The target is the GGDEF domain of the uncharacterized protein Mb1389c from Mycobacterium bovis.

Target sequence: GPVAALFLDLDRLKAINDYLGHAAGDQFIHVFAQRIGDALVGESLIARLGGDEFVLIPASPMSADAAQPLAERLRDQLKDHVAIGGEVLTRTVSIGVASGTPGQHTPSDLLRRADQAALAAKHAGGDSVAIFTA

Starting minibinder sequence: EDLTEDELMFTIQLLGAFIYKGKEEGSLNAEEVKEYIRDTARQIARVSPAYTLEEYIDLLQGYFNEFAQ

The predicted pose of the binder on its target:
Amino acid sequence: GPVAALFLDLDRLKAINDYLGHAAGDQFIHVFAQRIGDALVGESLIARLGGDEFVLIPASPMSADAAQPLAERLRDQLKDHVAIGGEVLTRTVSIGVASGTPGQHTPSDLLRRADQAALAAKHAGGDSVAIFTA
Amino acid sequence: EDLTEDELMFTIQLLGAFIYKGKEEGSLNAEEVKEYIRDTARQIARVSPAYTLEEYIDLLQGYFNEFAQ
Repeated sequence: GPVAALFLDLDRLKAINDYLGHAAGDQFIHVFAQRIGDALVGESLIARLGGDEFVLIPASPMSADAAQPLAERLRDQLKDHVAIGGEVLTRTVSIGVASGTPGQHTPSDLLRRADQAALAAKHAGGDSVAIFTA
Repeated sequence: EDLTEDELMFTIQLLGAFIYKGKEEGSLNAEEVKEYIRDTARQIARVSPAYTLEEYIDLLQGYFNEFAQ
């Protein structure tokens, strides 16, 4: 069956870096990575941090449409306050979702599609989930 | 339900590509790539007993190297 990929982008990270410095931005990324880990306790998901981007892959076959409720739950759970450099900030995520079937799609294509969906969510104002459509 | 062998290999390839993307974009240095491969392999091993931790490390490293070529 299909393998789903959820591509998470942290909204407004550049603003944190610009106003509070890159050390604050790095701290924000580490706090957020811990929150992702906490949100996944008891879930059969594989999570990978790649700098300021995260990919989550269910350890069960799942279409992009079937993964949308999981993506919405994660978006809601990850919207929270962060204390960075004496500031208290509320930050959100944009999530792109795509799926692919072994033998029909390449892993690189799937990753690119989820990334494009996340970018579309970010450009539409952030704090949202987008499913990749061809 | 558990991933089939093909779905598992597809997942490992996707994770290898994601780590490579981070290196290519300048987000990860060589030391960080090694750490990320090991951490990712641990996560896969936690949800899939099909291979050992060392085998998942080798698979991820192999796929990462393929994208670098």

All structures and binding effects here are computed predictions, and none was measured in an experiment.

## Mutant 1: E7Q and A17L

Binder E7, in helix 1, hydrogen-bonds to the backbone of target G1 and rests against G1, V3, P61 and P102. Binder A17 only grazes target S108 and L111.

The complex with this variant is predicted to hold together more tightly than the starting one. Q7 keeps the hydrogen bond, and L17 now packs against target S108 and L111, although binder K21 loses its salt bridge to target E53. Leucine plausibly fills space that alanine leaves open, but either swap could be responsible. Both carry forward into the running best.

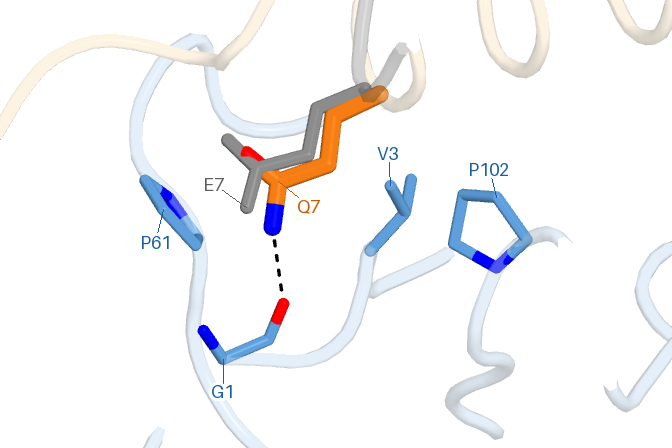
E7Q beside target G1, V3, P61 and P102, with the old side chain gray, the new one orange and target residues blue. Only one of the repeated predictions is pictured each time, with dashes for its possible hydrogen bonds; the discussion ignores those that don't recur across predictions.

## Mutant 2: D2P and Y36R

Binder D2, in the N-terminal loop, brushes target A59 and P61. Binder Y36, in helix 2, lies against target R48 and shares a backbone hydrogen bond with it.

Once these swaps are introduced, the design is predicted to become a weaker binder, and both are dropped. R36 hydrogen-bonds to the backbone of target R48 but brings a positive charge close to that arginine. Repulsion may contribute, as may proline's constraint on the loop.

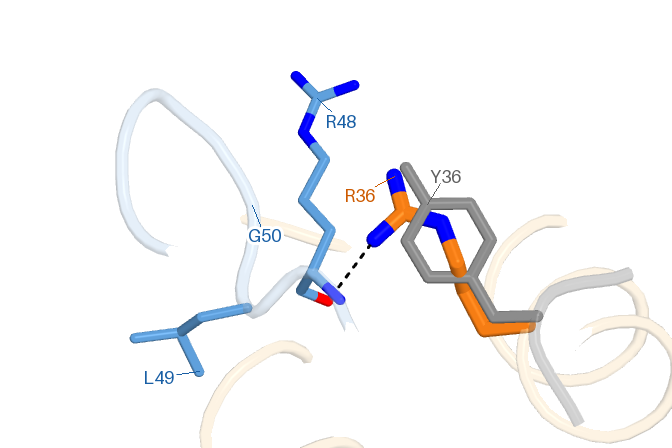
Y36R with target R48, L49 and G50.

## Mutant 3: Y36E and Q43Y

Binder Y36 leans on target R48, while binder Q43 touches target I46 and hydrogen-bonds to the A47 backbone.

With both swaps in place, computed binding is about the same as for the running best, which stands. E36 forms a salt bridge with target R48 and hydrogen-bonds to the L49 and G50 backbone. Y43 trades glutamine's hydrogen bond for packing against target L40, A47 and L49. Binder L14, L15 and F18 each lose some hydrophobic contact, which may cancel the gains.

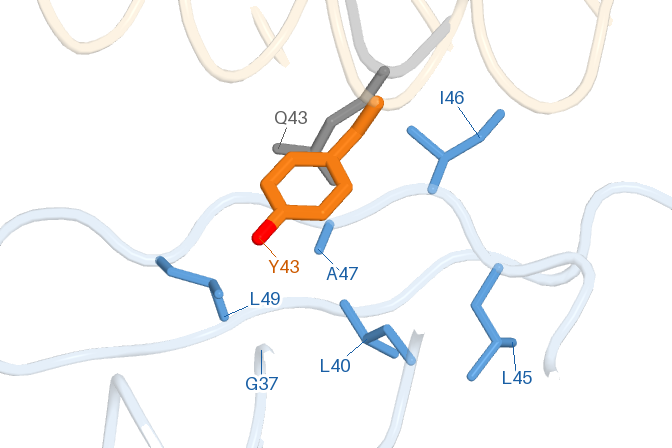
Q43Y among target G37, L40, L45, I46, A47 and L49.

## Mutant 4: Y36Q and V47M

Binder Y36 packs against target R48, and binder V47, further along helix 2, sits on target I46 and A59.

This variant is expected to bind less avidly than the running best and is set aside. Q36 hydrogen-bonds to the backbone of target R48 but lacks the ring's packing. M47 reaches target S44, L45 and A59, while binder L3 loses hold of target A59 and S60. The longer methionine may crowd the binder's N-terminal loop, though its effect is not isolated.

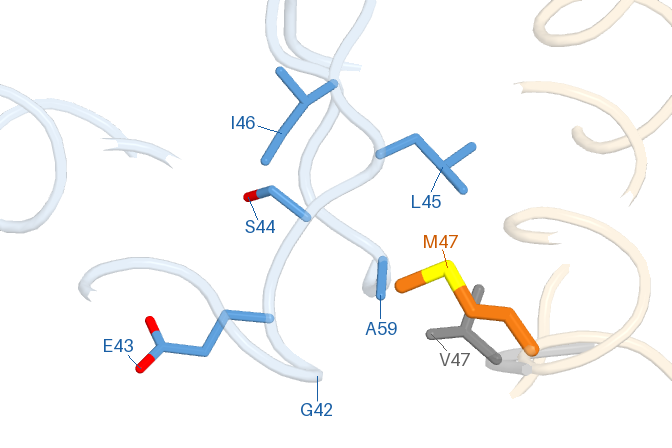
V47M near target S44, L45, I46 and A59.

## Mutant 5: L3P, F18I and I44L

Binder L3 lies along target A59, S60 and P61, and binder I44 touches target I46. Binder F18 spreads across target F7, R48 to G50, E53 to V55, and L111.

Due to these swaps, the modelled interaction is reinforced, and all three join the running best. P3 touches only target P61, L44 meets target L45, and I18 settles against target A47, L49, V55 and L111. Binder L14 and L17 also gain target P107. A smaller residue at 18 may let helix 1 seat better, although the swaps cannot be credited separately.

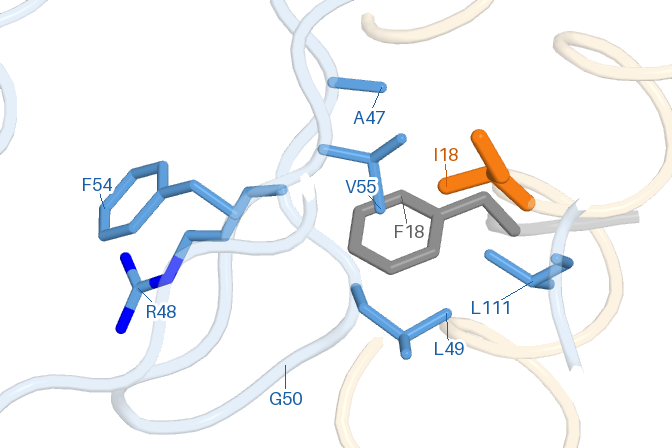
F18I among target A47, R48, L49, G50, F54, V55 and L111.

## Mutant 6: D2E and L15I

Binder D2 skims target P61, and binder L15 rests on target I57.

The resulting complex is predicted to be less tight than that of the running best, so neither swap stays. E2 remains peripheral, and I15 contacts target L45 as well as I57. However, binder L17 loses target L111, and binder V47 loses target L45. Isoleucine branches close to the backbone and suits a helix less well than leucine, which could disturb this packing.

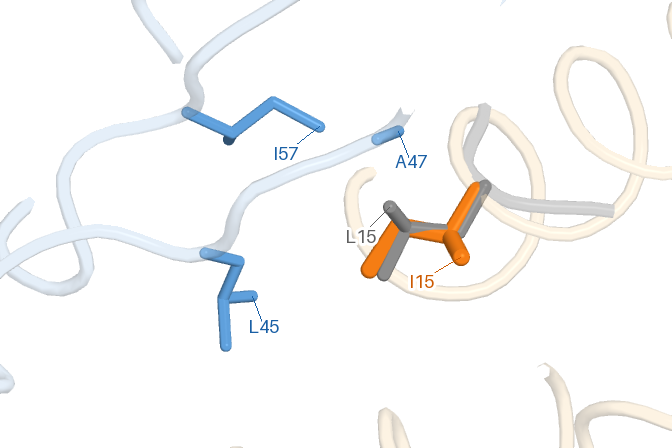
L15I with target L45, A47 and I57.

## Mutant 7: F10Q and L44I

Binder F10 nestles among target V3, P102, H105, T106, P107 and L110. Binder L44 touches target L45.

Once the pair is introduced, predicted binding weakens, and the running best is retained. I44 still meets target L45. Q10 keeps target V3 and P102 and hydrogen-bonds to the H105 backbone, but gives up T106, P107 and L110. The likeliest reading is that a hydrogen bond does not repay the loss of a ring in this largely nonpolar pocket.

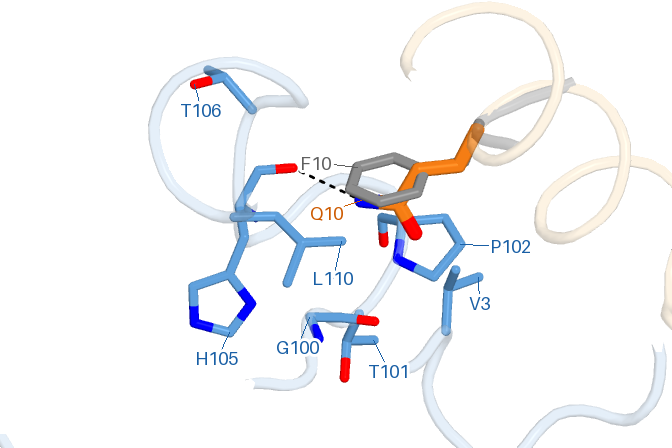
F10Q among target V3, P102, H105, T106 and L110.

## Mutant 8: E1T, Q13M and Q43V

Binder E1 makes a backbone hydrogen bond to target S60, and binder Q13 touches target P107. Binder Q43 lies against target L45 and hydrogen-bonds to the I46 backbone.

With these swaps in place, modelled binding is weaker than for the running best, and none is kept. T1 and M13 preserve their predecessors' contacts. V43 still touches target L45, but its side chain cannot hydrogen-bond to the strand, and binder V47 loses target L45 and A59. A looser helix 2 is one possible cause.

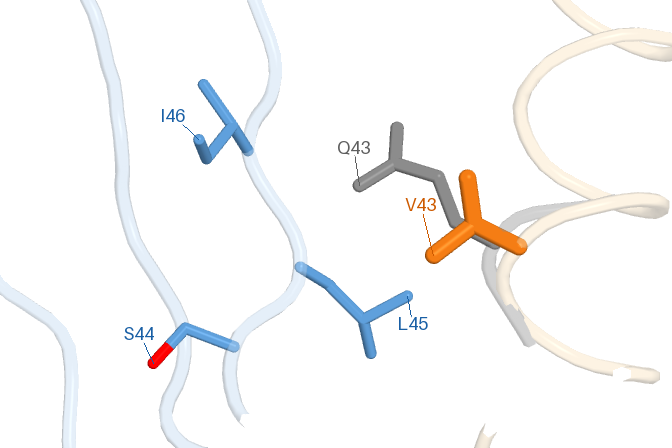
Q43V beside target S44, L45 and I46.

## Mutant 9: Q13M and Q43H

The same two binder glutamines change: Q13, against target P107, and Q43, which holds target L45 and the I46 backbone.

The variant is expected to bind less avidly than the running best and is discarded. M13 stays on target P107, whereas H43 hardly reaches target L45 and lacks the hydrogen bond. That loss may matter, but Q13M is shared with mutant 8 and could equally account for both results.

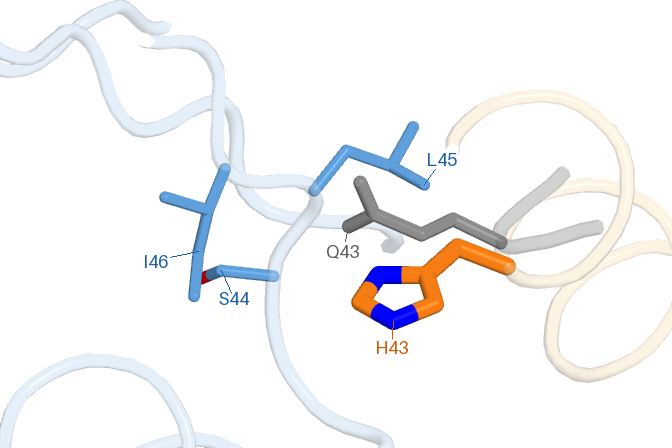
Q43H beside target S44, L45 and I46.

## Mutant 10: F10K and Q43Y

Binder F10 occupies the pocket around target V3, P102, P107 and L110, and binder Q43 engages target L45 and I46.

Due to these swaps, the predicted interaction is severely undermined, and neither is kept. The binder adopts a different pose, with K10 just brushing target I46 and A47, and Y43 lying on target S108, L111 and R112. Since Q43Y is tolerated in mutant 3, the cost of burying lysine's charge in the pocket is the more probable cause.

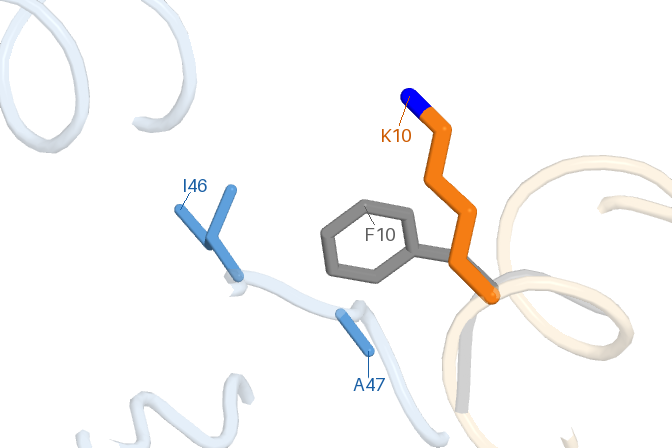
F10K near target I46 and A47, with the old binder laid onto the new pose.

## Mutant 11: Q13Y, L15M and Y36E

Binder Q13 touches target P107, binder L15 touches target I57, and binder Y36 hydrogen-bonds to the backbone of target R48.

This complex is computed to be looser than that of the running best, which stands. Y13 remains on target P107, and M15 spans target L45, A47 and I57, but E36 finds no lasting partner. Binder F10 and L17 lose target H105 and P107, respectively. The lost hydrogen bond at 36 and a disturbed helix 1 may both contribute.

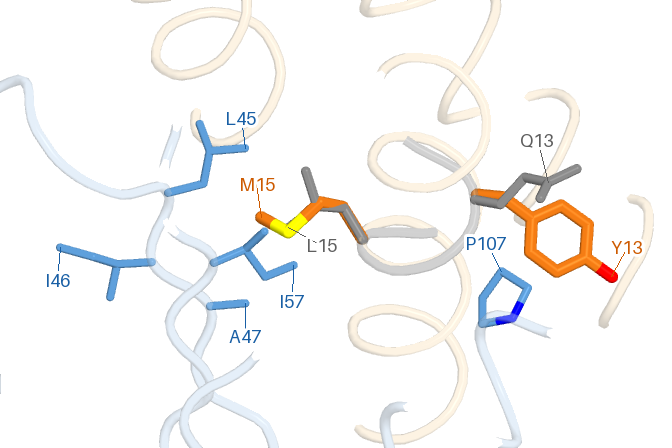
L15M and Q13Y with target L45, I46, A47, I57 and P107.

## Mutant 12: Q13D and G16A

Binder Q13 sits against target P107, while binder G16 makes no consistent contact with the target.

Once these swaps are introduced, the design is predicted to be neither a tighter nor a weaker binder, and they are not adopted. D13 still touches target P107, and A16 stays off the interface. Position 13 apparently does not need glutamine, and alanine's greater helix preference brings no visible benefit.

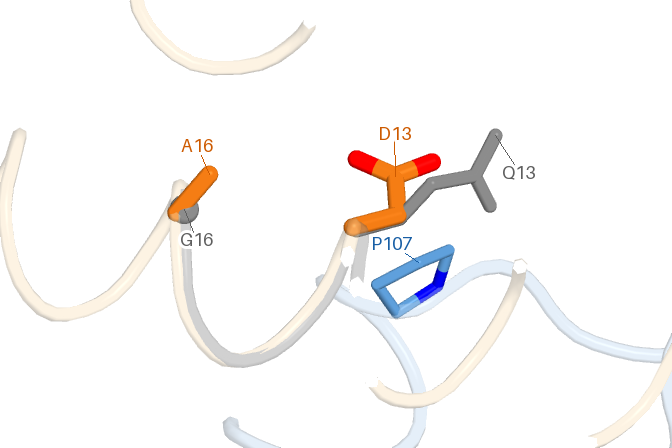
Q13D and G16A with target P107.

## Mutant 13: P3F and G22A

Binder P3 contacts only target P61, and binder G22, in helix 1, scarcely reaches target L49.

With both swaps in place, predicted binding is stronger than for the running best, and this mutant takes over. F3 covers target A59, S60 and P61, and the methyl group of A22 packs against target L49. Binder E1 loses its hydrogen bond to target S60. Added nonpolar coverage at opposite ends of helix 1 probably outweighs that loss, though each swap's share is unknown.

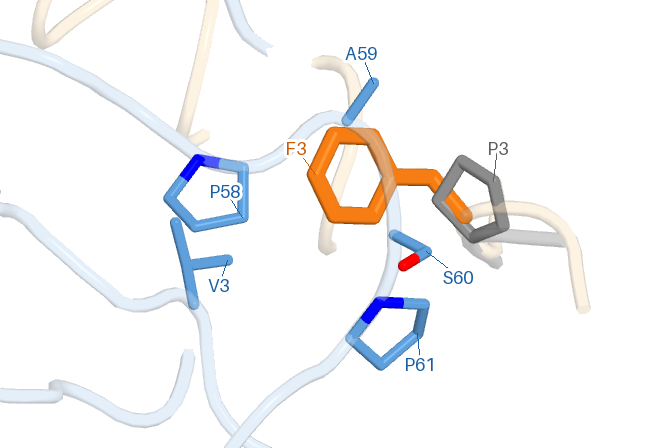
P3F beside target V3, P58, A59, S60 and P61.

## Mutant 14: E1M, E25R and Y36R

Binder E1 grazes target S60 and P61, binder E25 sits near the like charge of target E53, and binder Y36 hydrogen-bonds to the backbone of target R48.

This variant is expected to bind about as well as the running best, which remains unchanged. M1 touches target A59, R25 packs against target L49 and forms a salt bridge with E53, and R36 keeps the hydrogen bond. A surface salt bridge competes with water and may be worth little here, or the other swaps may offset it.

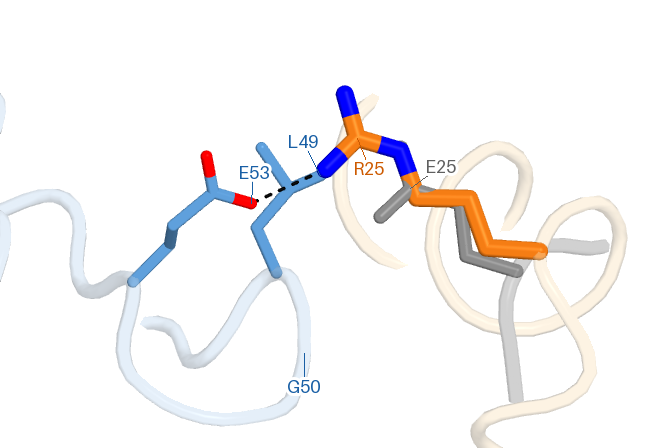
E25R with target L49, G50 and E53.

## Mutant 15: F3P, T11I and E25R

Binder F3 covers target A59 to P61. Binder T11 lightly touches target V3, L45 and I57, and binder E25 lies close to target E53.

The modelled interaction is essentially undisturbed by these swaps, and none carries forward. P3 retreats to target P61, I11 packs against target V3 and I57, and R25 again pairs with target E53. These gains may balance the missing ring, or the ring may matter less than binder A22, which is still present.

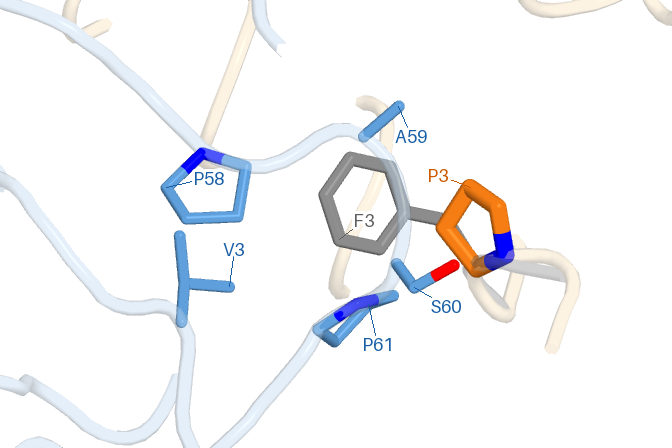
F3P beside target V3, P58, A59, S60 and P61.

## Mutant 16: Q13D and S27F

Binder Q13 rests on target P107. Binder S27, in the loop between the helices, has no regular partner on the target.

The complex with this variant is predicted to be about as tight as that of the running best, which is kept. D13 holds on to target P107, and F27 lies against target R48 and G50. The contacts do not explain why this extra packing brings no gain.

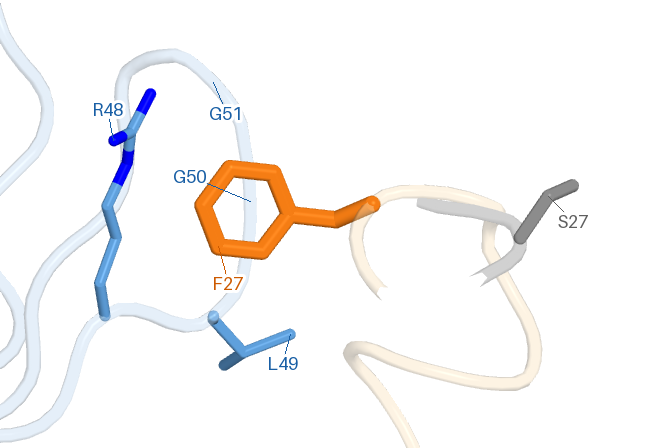
S27F near target R48, L49, G50 and G51, with the old binder laid onto the new pose.

## Mutant 17: E1T and L17H

Binder E1 brushes target S60 and P61, and binder L17 packs against target S108 and L111.

Once both swaps are introduced, computed binding neither tightens nor weakens, and the running best stands. T1 hydrogen-bonds to the backbone of target A59. H17 gives up target L111 but touches and hydrogen-bonds to S108. The new polar contacts may compensate for the lost hydrophobic one.

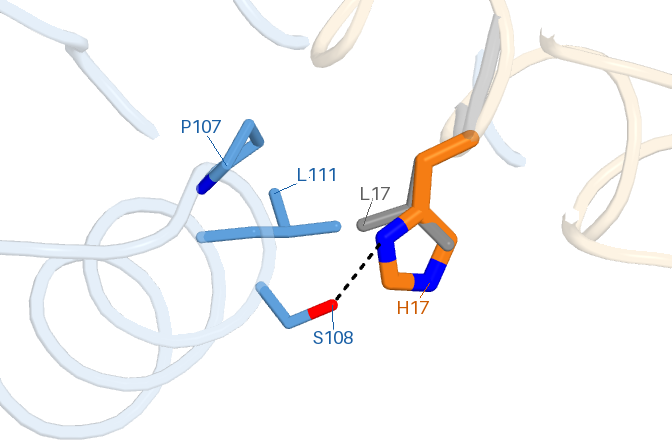
L17H with target P107, S108 and L111.

## The best design

Mutant 13 is the best overall and is predicted to bind far better than the start, with a confidently modelled interface. It differs from the start by L3F, E7Q, A17L, F18I, G22A and I44L.

Final sequence: EDFTEDQLMFTIQLLGLIIYKAKEEGSLNAEEVKEYIRDTARQLARVSPAYTLEEYIDLLQGYFNEFAQ

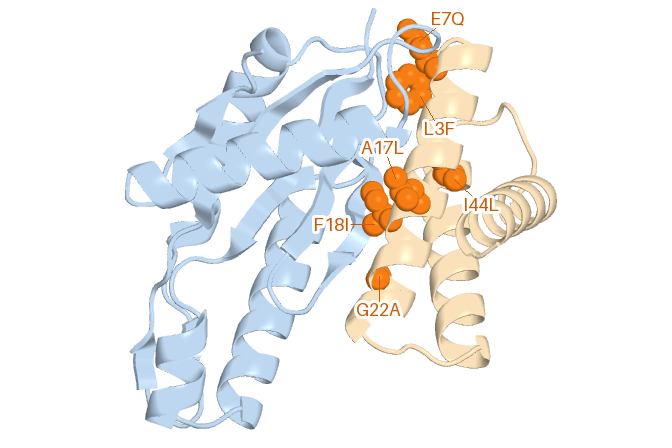
The whole final complex, with the target pale blue, the binder pale orange and side chains that differ from the start as orange spheres.

## What this target wants from a binder

The predictions favor a hydrophobic face on helix 1. An aromatic ring at binder position 10 fills the pocket of target V3, P102, P107 and L110. Leucines at 14 and 15 cover target I57, and a medium-sized aliphatic residue at 18 fits against target A47, V55 and L111. Around this core, the favored combination has phenylalanine at 3 on the target's A59 to P61 loop, glutamine at 7 bonding to target G1, leucine at 17 on target S108 and L111, and alanine at 22 on target L49.

On helix 2, the predictions favor tyrosine at 36 and glutamine at 43, which hydrogen-bond to the target strand's backbone at R48 and I46, with leucine at 44 and valine at 47 against target L45. All these preferences are inferred from swaps made in groups.

The clearest thing to avoid is a polar or charged residue at binder position 10. Mutants that replace binder L15 or V47, or pair methionine at 13 with valine or histidine at 43, also have weaker predicted binding, and no mutant replacing Y36 comes out ahead. New salt bridges to target R48 or E53 and extra contacts from binder positions 1 and 27 bring no net predicted gain in the combinations tried, so preserving the hydrophobic fit comes first.